# Mutating a nanobody against Methanofollis acylphosphatase

The starting design was a nanobody (VHH) modelled against a helix and the neighbouring strand of its target, an acylphosphatase from Methanofollis. Nothing was measured: every structure and every effect on binding described here came from computational prediction.

Target sequence: MKTIRVRVTGKVQHVGFRACTRKIATTLGIGGAVRNLQNGTVEIDATGDDAVLEKFLGMIYTCPRVVIRDLEIEDLPLSRYAEFSICRETGQ

Starting nanobody: QLQLVESGGGLVQAGGSLRLSCTASGSYNLIGWFRQGPGKEREFVAYILGSDGSTYYADSVKGRFTISRDNAKNTLYLQMNSLKSEDTAVYYCAAITFARTSREVWGKGTRVTVSS

Modelled complex:
Amino acid sequence: MKTIRVRVTGKVQHVGFRACTRKIATTLGIGGAVRNLQNGTVEIDATGDDAVLEKFLGMIYTCPRVVIRDLEIEDLPLSRYAEFSICRETGQ
Amino acid sequence: QLQLVESGGGLVQAGGSLRLSCTASGSYNLIGWFRQGPGKEREFVAYILGSDGSTYYADSVKGRFTISRDNAKNTLYLQMNSLKSEDTAVYYCAAITFARTSREVWGKGTRVTVSS
């Protein structure tokens, strides 16, 4: 069980990516959050075992209308979430 | 350090088939293929999970492309059937690791040209 932060770069804002991400995470039982950042990227915090997080990352590439060019992943201190939520855009 | 080396690109006629290979020199959590066509952004093609071998495909290639791997050789394959001119691109192998300083690792690419 670990918490990761994923920065997603590409055509990822205003194309339904956050909603698709939440649906995938909820289906997999992943807790966390997703938000748009002002620089046009999307940030995802997700808590799960390695196998479930692998599946999560593989599935977000299949979101319709989304183009993922790059992922940047870092470890965070373990955090537990009751659900997976969409957060409001920072500074908007 | 994980390194990825692609091979198998070339010229093929529309309707034909080609198999790409990617040899990995280390461990990963996900590994797959991306492509960049002329004047286009790089796009996802397919992934395979390290843990259970589940596969994911872009809609544009479903039913025509098959991703697979040989764990003994640490080698990833992309079987491409029913090729179309729209499949012309440089194909990149890419991997994701959950290491402390997690990174996407990319190969140098192998060129596929589909002639009509």
């Amino acid at each position: 069980m670990k918490t990761i932060r994923v920065r997603v770069t590409g055509k990822v804002q205003h194309v339904g990516f956050r909603a698709c991400t939440r649906k995938i995470a909820t289906t997999l039982g992943i807790g966390g959050a997703v938000r748009n950042l002002q620089n046009g990227t999307v940030e995802i915090d997700a808590t799960g075992d390695d196998a479930v997080l692998e599946k999560f990352l593989g599935m977000i590439y299949t979101c319709p209308r989304v183009v993922i060019r790059d992922l940047e992943i870092e470890d965070l201190p373990l955090s537990r979430y009751a659900e997976f939520s969409i957060c409001r855009e920072t500074g908007q | 350090q994980l390194q990825l080396v692609e091979s198998g690109g070339g010229l093929v006629q529309a309707g034909g088939s080609l198999r790409l290979s990617c040899t990995a020199s280390g461990s990963y959590n996900l590994i797959g293929w991306f492509r960049q066509g002329p004047g286009k952004e790089r796009e996802f093609v397919a992934y395979i999970l390290g843990s259970d071998g589940s596969t994911y495909y872009a809609d544009s290639v479903k039913g025509r492309f098959t991703i697979s791997r040989d764990n003994a050789k640490n080698t990833l394959y992309l079987q491409m059937n029913s090729l179309k001119s729209e499949d012309t691109a440089v194909y990149y192998c890419a991997a994701i690791t959950f290491a402390r300083t997690s990174r996407e690792v990319w190969g140098k690419g192998t060129r596929v040209t589909v002639s009509s």

Residues are numbered sequentially along each chain, not by an antibody scheme.

The nanobody's binding loops, CDR1, CDR2 and CDR3, converged on Glu54 in the target helix. Binder Asn29 and Ser51 hydrogen-bonded to it, while Leu30, Leu49 and Phe98 lay against it. Further along the helix, target Tyr61 met the binder's Phe34, Phe44, Tyr47 and Glu104. On the strand, target Arg69 and Asp70 formed salt bridges with binder Glu41 and Arg42, respectively.

Each trial mutated the best nanobody so far, called the parent, and was compared with it.

## 1. Gly50 to Ser

Mutating Gly50 to Ser in CDR2 lowered predicted affinity, and the parent was kept. The glycine had only grazed target Glu54, whereas the serine hydrogen-bonded to it, and binder Ile96 settled against target Leu71. These gains do not explain the loss. Possibly the loop needed a backbone shape that comes more easily to glycine.

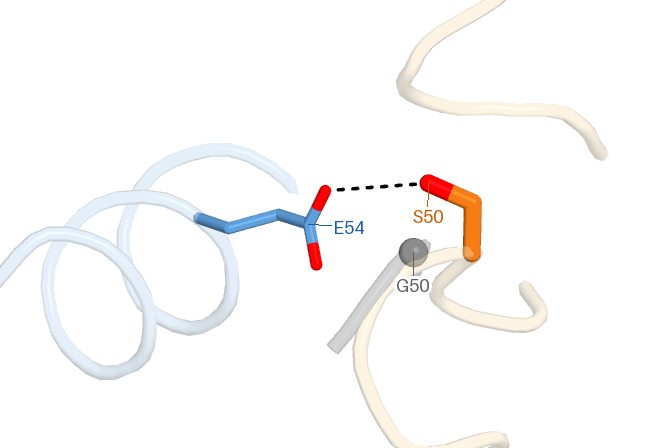
Gly50 to Ser beside target Glu54, with the old side chain in gray, the new one in orange and target residues in blue. Each close-up shows one of several predicted models, with close polar atoms joined by dashes; the text counts only contacts that most of the models share.

## 2. Ile96 to Asp

With Ile96 to Asp, early in CDR3, predicted affinity was far lower. The isoleucine had sat at the fringe of target Tyr61, Leu71 and Ile73, and the mutant could not be placed reliably on the target. A likely reason is that a carboxylate among these largely nonpolar side chains would give up water without finding a compensating charge.

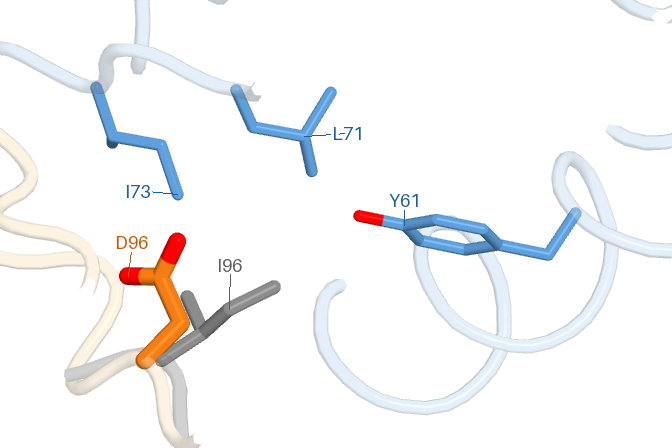
Ile96 to Asp, with the variant laid onto the parent's pose, near target Tyr61, Leu71 and Ile73.

## 3. Ser102 to Met

Ser102 to Met, later in CDR3, gave much lower predicted affinity. The serine had made only glancing contact with target Ile73, yet with methionine no trustworthy binding arrangement emerged. So faint a contact explains little, although a long side chain may have been hard to fit beside the strand.

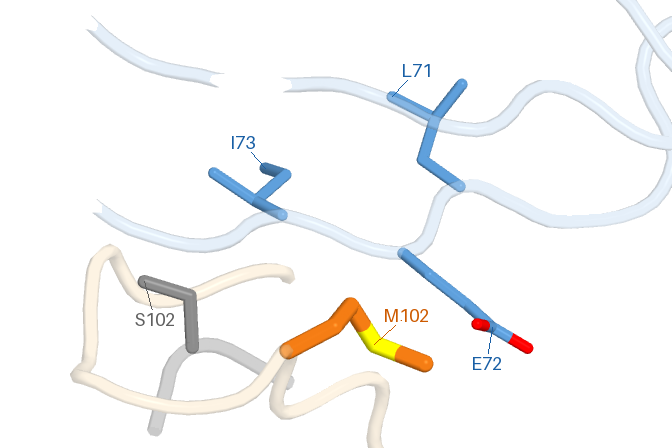
Ser102 to Met beside target Leu71, Glu72 and Ile73.

## 4. Asn29 to Trp and Leu30 to Val

Pairing Asn29 to Trp with Leu30 to Val in CDR1 lowered predicted affinity sharply. The tryptophan rested on target Asp50 and Glu54 but lacked the asparagine's hydrogen bond to Glu54. The shorter valine still touched target Glu54 but no longer reached Leu57. Either loss could have mattered, and a new salt bridge from binder Asp52 to target Lys55 evidently did not compensate.

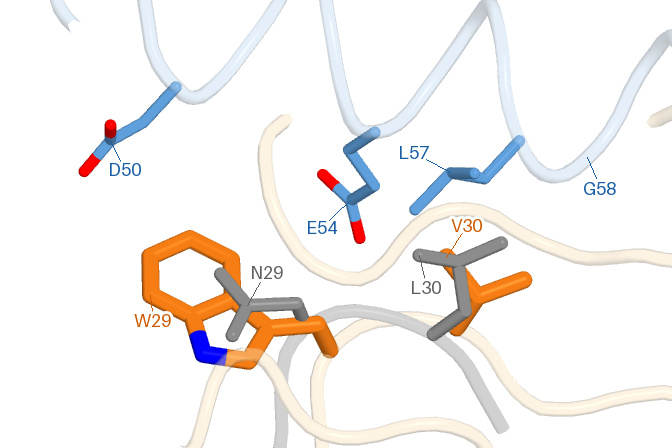
Asn29 to Trp and Leu30 to Val, with target Asp50, Glu54, Leu57 and Gly58.

## 5. Arg100 to Thr and Thr101 to Asn

Arg100 to Thr and Thr101 to Asn, both in CDR3, gave higher predicted affinity, and this variant became the parent. Where the arginine had only brushed target Asp75, the new threonine hydrogen-bonded to it. Binder position 101, previously without a stable partner, formed a backbone-to-backbone hydrogen bond with target Ile73, the kind that joins neighbouring strands. Such a bond uses no side-chain atoms, so the loop may have shifted into better alignment. Neither mutation can be credited alone.

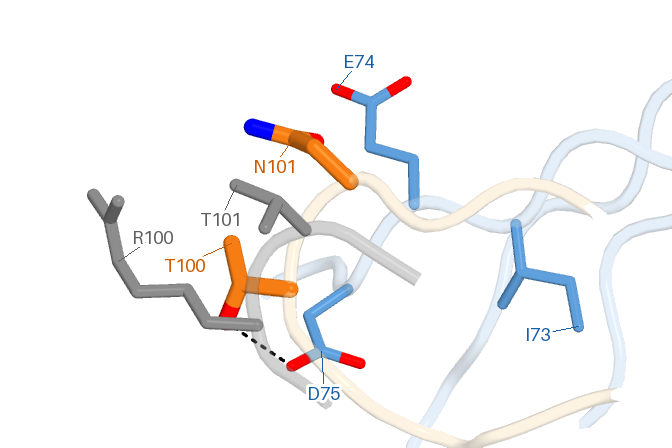
Arg100 to Thr and Thr101 to Asn along target Ile73, Glu74 and Asp75.

## 6. Phe98 to Gln and Thr100 to Leu

Predicted affinity fell far below the new parent's when CDR3 took Phe98 to Gln and Thr100 to Leu. The phenylalanine had spanned target Asp50, Leu53, Glu54, Leu57 and Ile73, while the polar glutamine held no lasting contact. The leucine, lacking a hydroxyl, gave up the hydrogen bond to target Asp75. Binder Asn29 also let go of target Glu54, suggesting that the disturbance spread beyond CDR3.

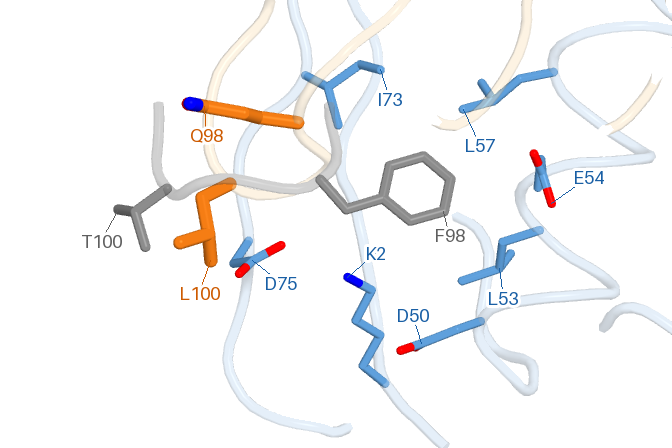
Phe98 to Gln and Thr100 to Leu, with target residues including Leu53, Leu57, Ile73 and Asp75.

## 7. Asn101 to Met and Ser102 to Arg

Combining Asn101 to Met with Ser102 to Arg lowered predicted affinity. In the parent, both CDR3 residues made backbone hydrogen bonds with target Ile73. Afterwards the methionine scarcely reached it, and the arginine had no consistent partner. Binder Arg103 also traded its salt bridge with target Glu72 for contact with Ile73. Side-chain changes can apparently undo a pairing made by the backbone.

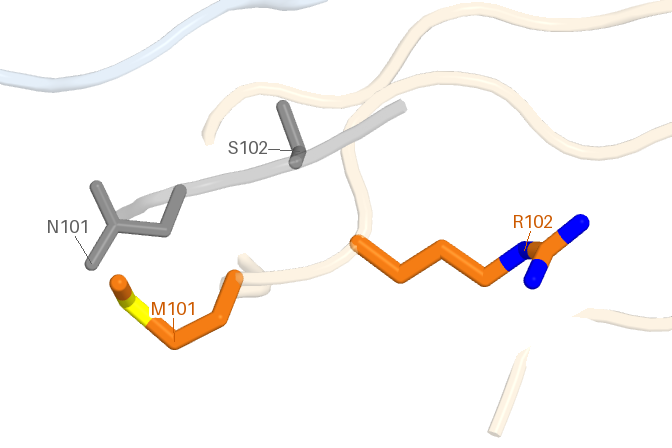
Asn101 to Met and Ser102 to Arg, with the parent laid onto the variant's pose.

## 8. Asn29 to Leu and Ser102 to Asp

Asn29 to Leu in CDR1 and Ser102 to Asp in CDR3 left predicted affinity much lower. The original residues had hydrogen-bonded to target Glu54 and the backbone of target Ile73, respectively. The mutant had no dependable placement, so its contacts could not be read. Leucine cannot form a side-chain hydrogen bond, and aspartate may have been repelled by the acidic target strand.

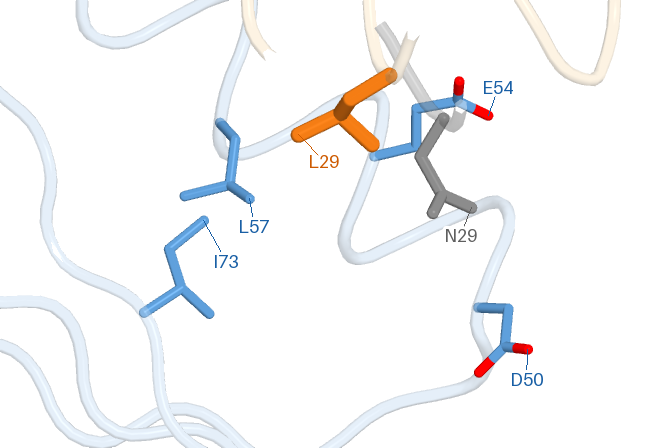
Asn29 to Leu near target Asp50, Glu54, Leu57 and Ile73.

## 9. Tyr56 to Leu and Phe98 to Trp

Predicted affinity was lower with Tyr56 to Leu, at the edge of CDR2, and Phe98 to Trp in CDR3. The leucine kept the tyrosine's contacts with target Gly58 and Met59, and the tryptophan covered the same patch as the phenylalanine. Nearby, however, binder Asn29 lost its hydrogen bond to target Glu54. The larger ring may have displaced it, but the mutations were not tested separately.

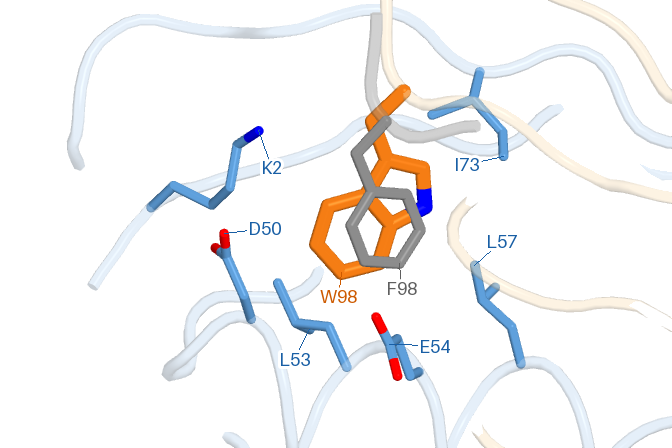
Phe98 to Trp among target Lys2, Asp50, Leu53, Glu54, Leu57 and Ile73.

## 10. Leu49 to Ala and Phe98 to Leu

Leu49 to Ala in CDR2 and Phe98 to Leu in CDR3 raised predicted affinity, and both were carried forward. The alanine stayed against target Glu54 but left Lys55. The new leucine retained target Asp50 and Leu53, lost Glu54, Leu57 and Ile73, and hydrogen-bonded through its backbone to target Lys2. Binder Leu30 also gained contact with target Gly58. Smaller side chains may have let the loops settle differently, though this trial alone could not show which mutation helped.

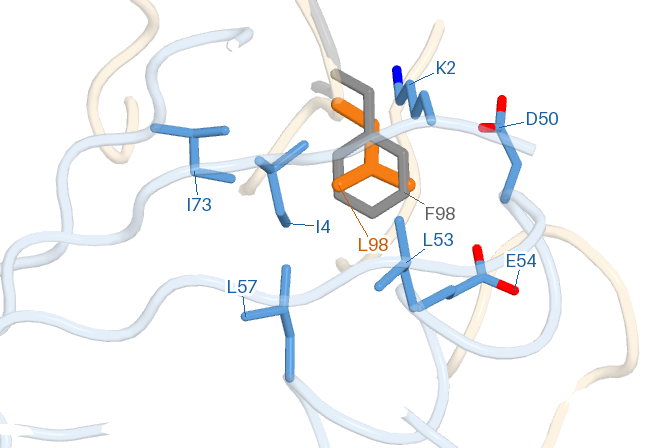
Phe98 to Leu, with target residues including Lys2, Asp50, Leu53 and Leu57.

## 11. Ser102 to Asn and Glu104 to Trp

Far lower predicted affinity followed Ser102 to Asn and Glu104 to Trp, late in CDR3. The asparagine lost the serine's backbone pairing with target Ile73. The tryptophan preserved a hydrogen bond to target Tyr61 and removed a negative charge from beside target Asp70, but forfeited the glutamate's bonds to the backbone of target Leu71. Losing hold of the strand probably outweighed any relief from repulsion.

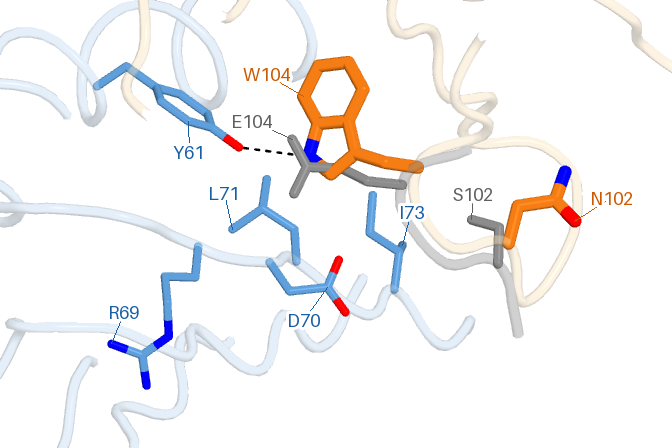
Glu104 to Trp and Ser102 to Asn, with target Tyr61, Arg69, Asp70, Leu71 and Ile73.

## 12. Asn29 to Asp and Ile96 to Val

Asn29 to Asp in CDR1, together with Ile96 to Val in CDR3, greatly lowered predicted affinity. Like the asparagine, the aspartate lay against target Glu54, but it brought a like charge close. The valine touched target Ile73, whereas the isoleucine had rested on Tyr61. Repulsion is a plausible cause, although the altered nonpolar contact may have contributed.

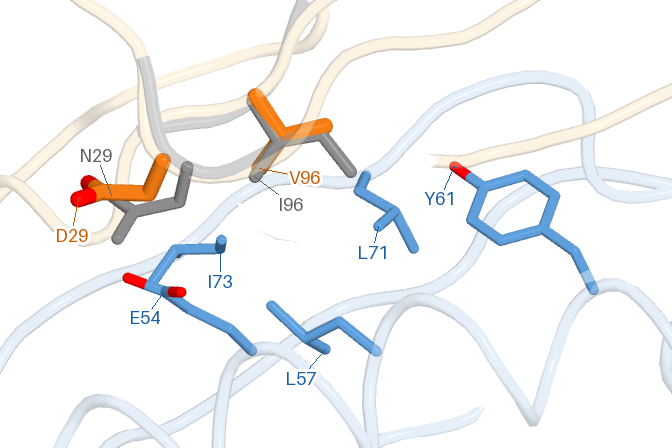
Ile96 to Val and Asn29 to Asp, with target Glu54, Leu57, Tyr61, Leu71 and Ile73.

## 13. Leu98 to Ala

On its own, Leu98 to Ala made predicted affinity much lower. This CDR3 position lost its contacts with target Asp50 and Leu53 and its backbone bond to Lys2, while binder Ile96 slipped off target Tyr61. A methyl group was presumably too short to anchor the loop against the helix.

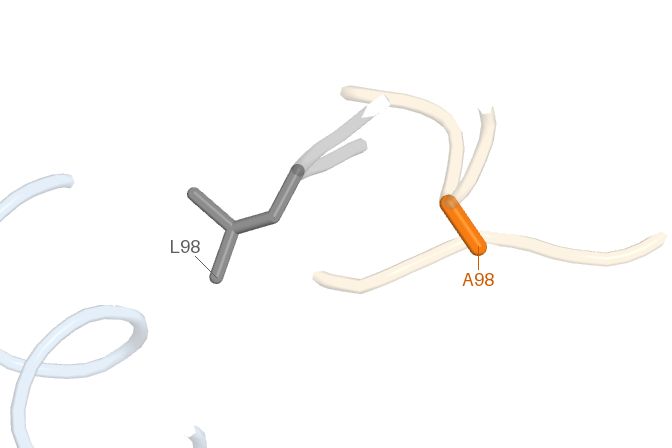
Leu98 to Ala, with the parent laid onto the variant's pose.

## 14. Asn29 to Tyr and Leu30 to Asn

The CDR1 mutations Asn29 to Tyr and Leu30 to Asn produced a steep drop in predicted affinity. Both positions still touched target Glu54, but the new asparagine lost the leucine's reach to target Leu57 and Gly58. The framework contacts rearranged too: binder Tyr47 left target Tyr61, and binder Arg42 lost its bond to the backbone of target Arg69. As in trial 4, losing Leu57 may have been costly, but binder position 29 changed both times.

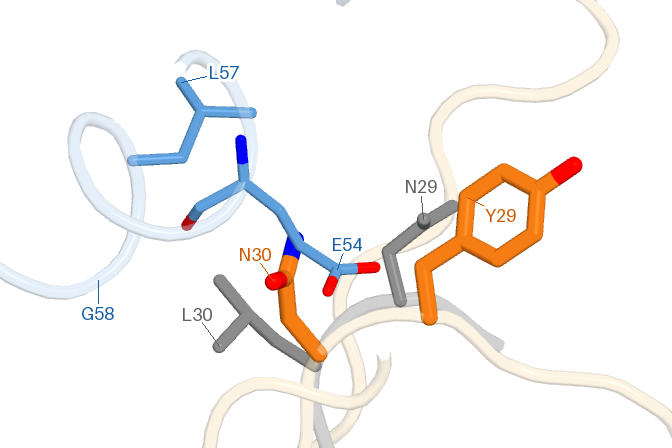
Leu30 to Asn and Asn29 to Tyr beside target Glu54, Leu57 and Gly58.

## 15. Ala49 to Lys and Ser51 to His

With Ala49 to Lys and Ser51 to His in CDR2, predicted affinity was far lower. The lysine extended the alanine's contact with target Glu54 to Lys55, but formed no salt bridge. The histidine leaned on target Ala51 and lost the serine's hydrogen bond to Glu54. This loop seemed to suit small residues, and simply placing a positive charge near the glutamate did not secure an ion pair.

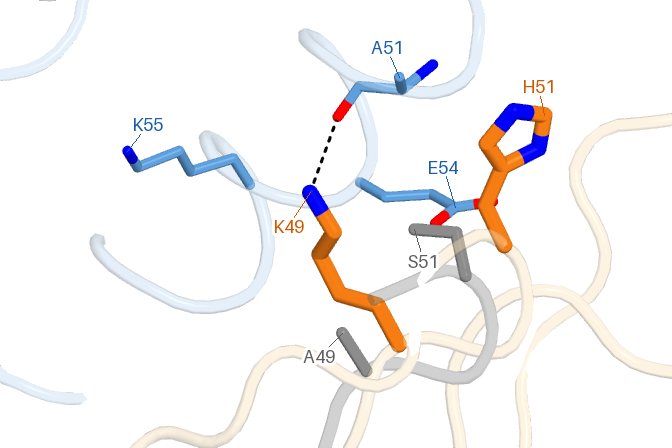
Ala49 to Lys and Ser51 to His beside target Ala51, Glu54 and Lys55.

## 16. Leu30 to Tyr

The single CDR1 mutation Leu30 to Tyr lowered predicted affinity by a wide margin. The tyrosine kept contact with target Leu57 but lost Glu54 and Gly58. Binder Tyr47 and Ile96 both came away from target Tyr61, with Tyr47 meeting target Gly58 and the Glu54 backbone instead. Touching Leu57 was therefore not enough, and the bulky ring probably changed how the nanobody sat on the helix.

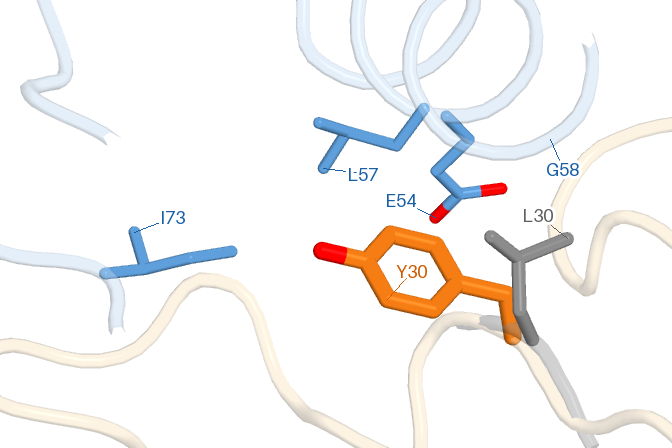
Leu30 to Tyr near target Glu54, Leu57, Gly58 and Ile73.

## 17. Leu98 to Phe

Leu98 to Phe gave higher predicted affinity and was kept. The restored ring gave up the backbone bond to target Lys2 but regained Glu54, Leu57 and Ile73 alongside Asp50 and Leu53, bridging helix and strand. Binder Asn29 also gained a hydrogen bond to target Asp50.

This result clarified trial 10. The new design differed from the trial 5 design only by Leu49 to Ala, so the earlier gain appears to have come from the alanine, despite the accompanying leucine.

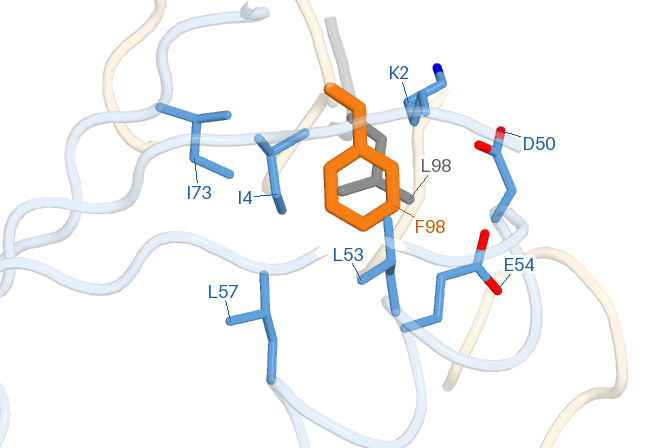
Leu98 to Phe, with target residues including Asp50, Leu53, Glu54, Leu57 and Ile73.

## The final design

The best design came from trial 17 and carried Leu49 to Ala, Arg100 to Thr and Thr101 to Asn. Its predicted affinity was far higher than that of the starting nanobody, and its interface was modelled with confidence.

Final nanobody: QLQLVESGGGLVQAGGSLRLSCTASGSYNLIGWFRQGPGKEREFVAYIAGSDGSTYYADSVKGRFTISRDNAKNTLYLQMNSLKSEDTAVYYCAAITFATNSREVWGKGTRVTVSS

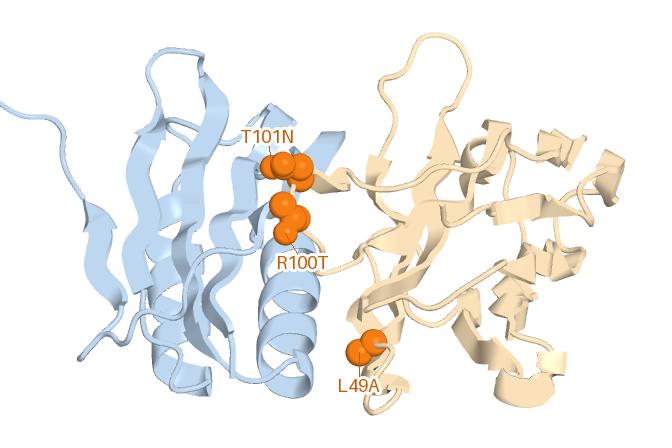
The whole final complex, with the target in pale blue, the binder in pale orange and the side chains that differ from the start as orange spheres.

## What this target wants from a binder

Around target Leu53, Leu57 and Ile73, the predictions favored nonpolar side chains of a particular size. At binder position 98, phenylalanine outperformed leucine, and leucine far outperformed alanine. Leucine was preferred at binder position 30 and isoleucine at 96. Target Tyr61 remained against the binder's aromatic Phe34, Phe44 and Tyr47, although these were never mutated.

Around target Glu54, the predictions favored small, uncharged binder residues: Asn29 and Ser51 for hydrogen bonding, with Ala49 and Gly50 keeping CDR2 compact. At the edges, the final model paired binder Asp52 with target Lys55, and binder Arg103 with target Asp70 and Glu72.

Along the strand, they favored a CDR3 carrying Thr100 and Asn101, in which binder Asn101, Ser102 and Glu104 paired with the backbone of target Ile73 and Leu71.

Single mutations argued against tyrosine at binder position 30, serine at 50, aspartate at 96, alanine at 98 and methionine at 102. Paired mutations suggested, less directly, avoiding negative charge beside target Glu54, extra bulk in CDR2, and changes that loosen CDR3 from the strand.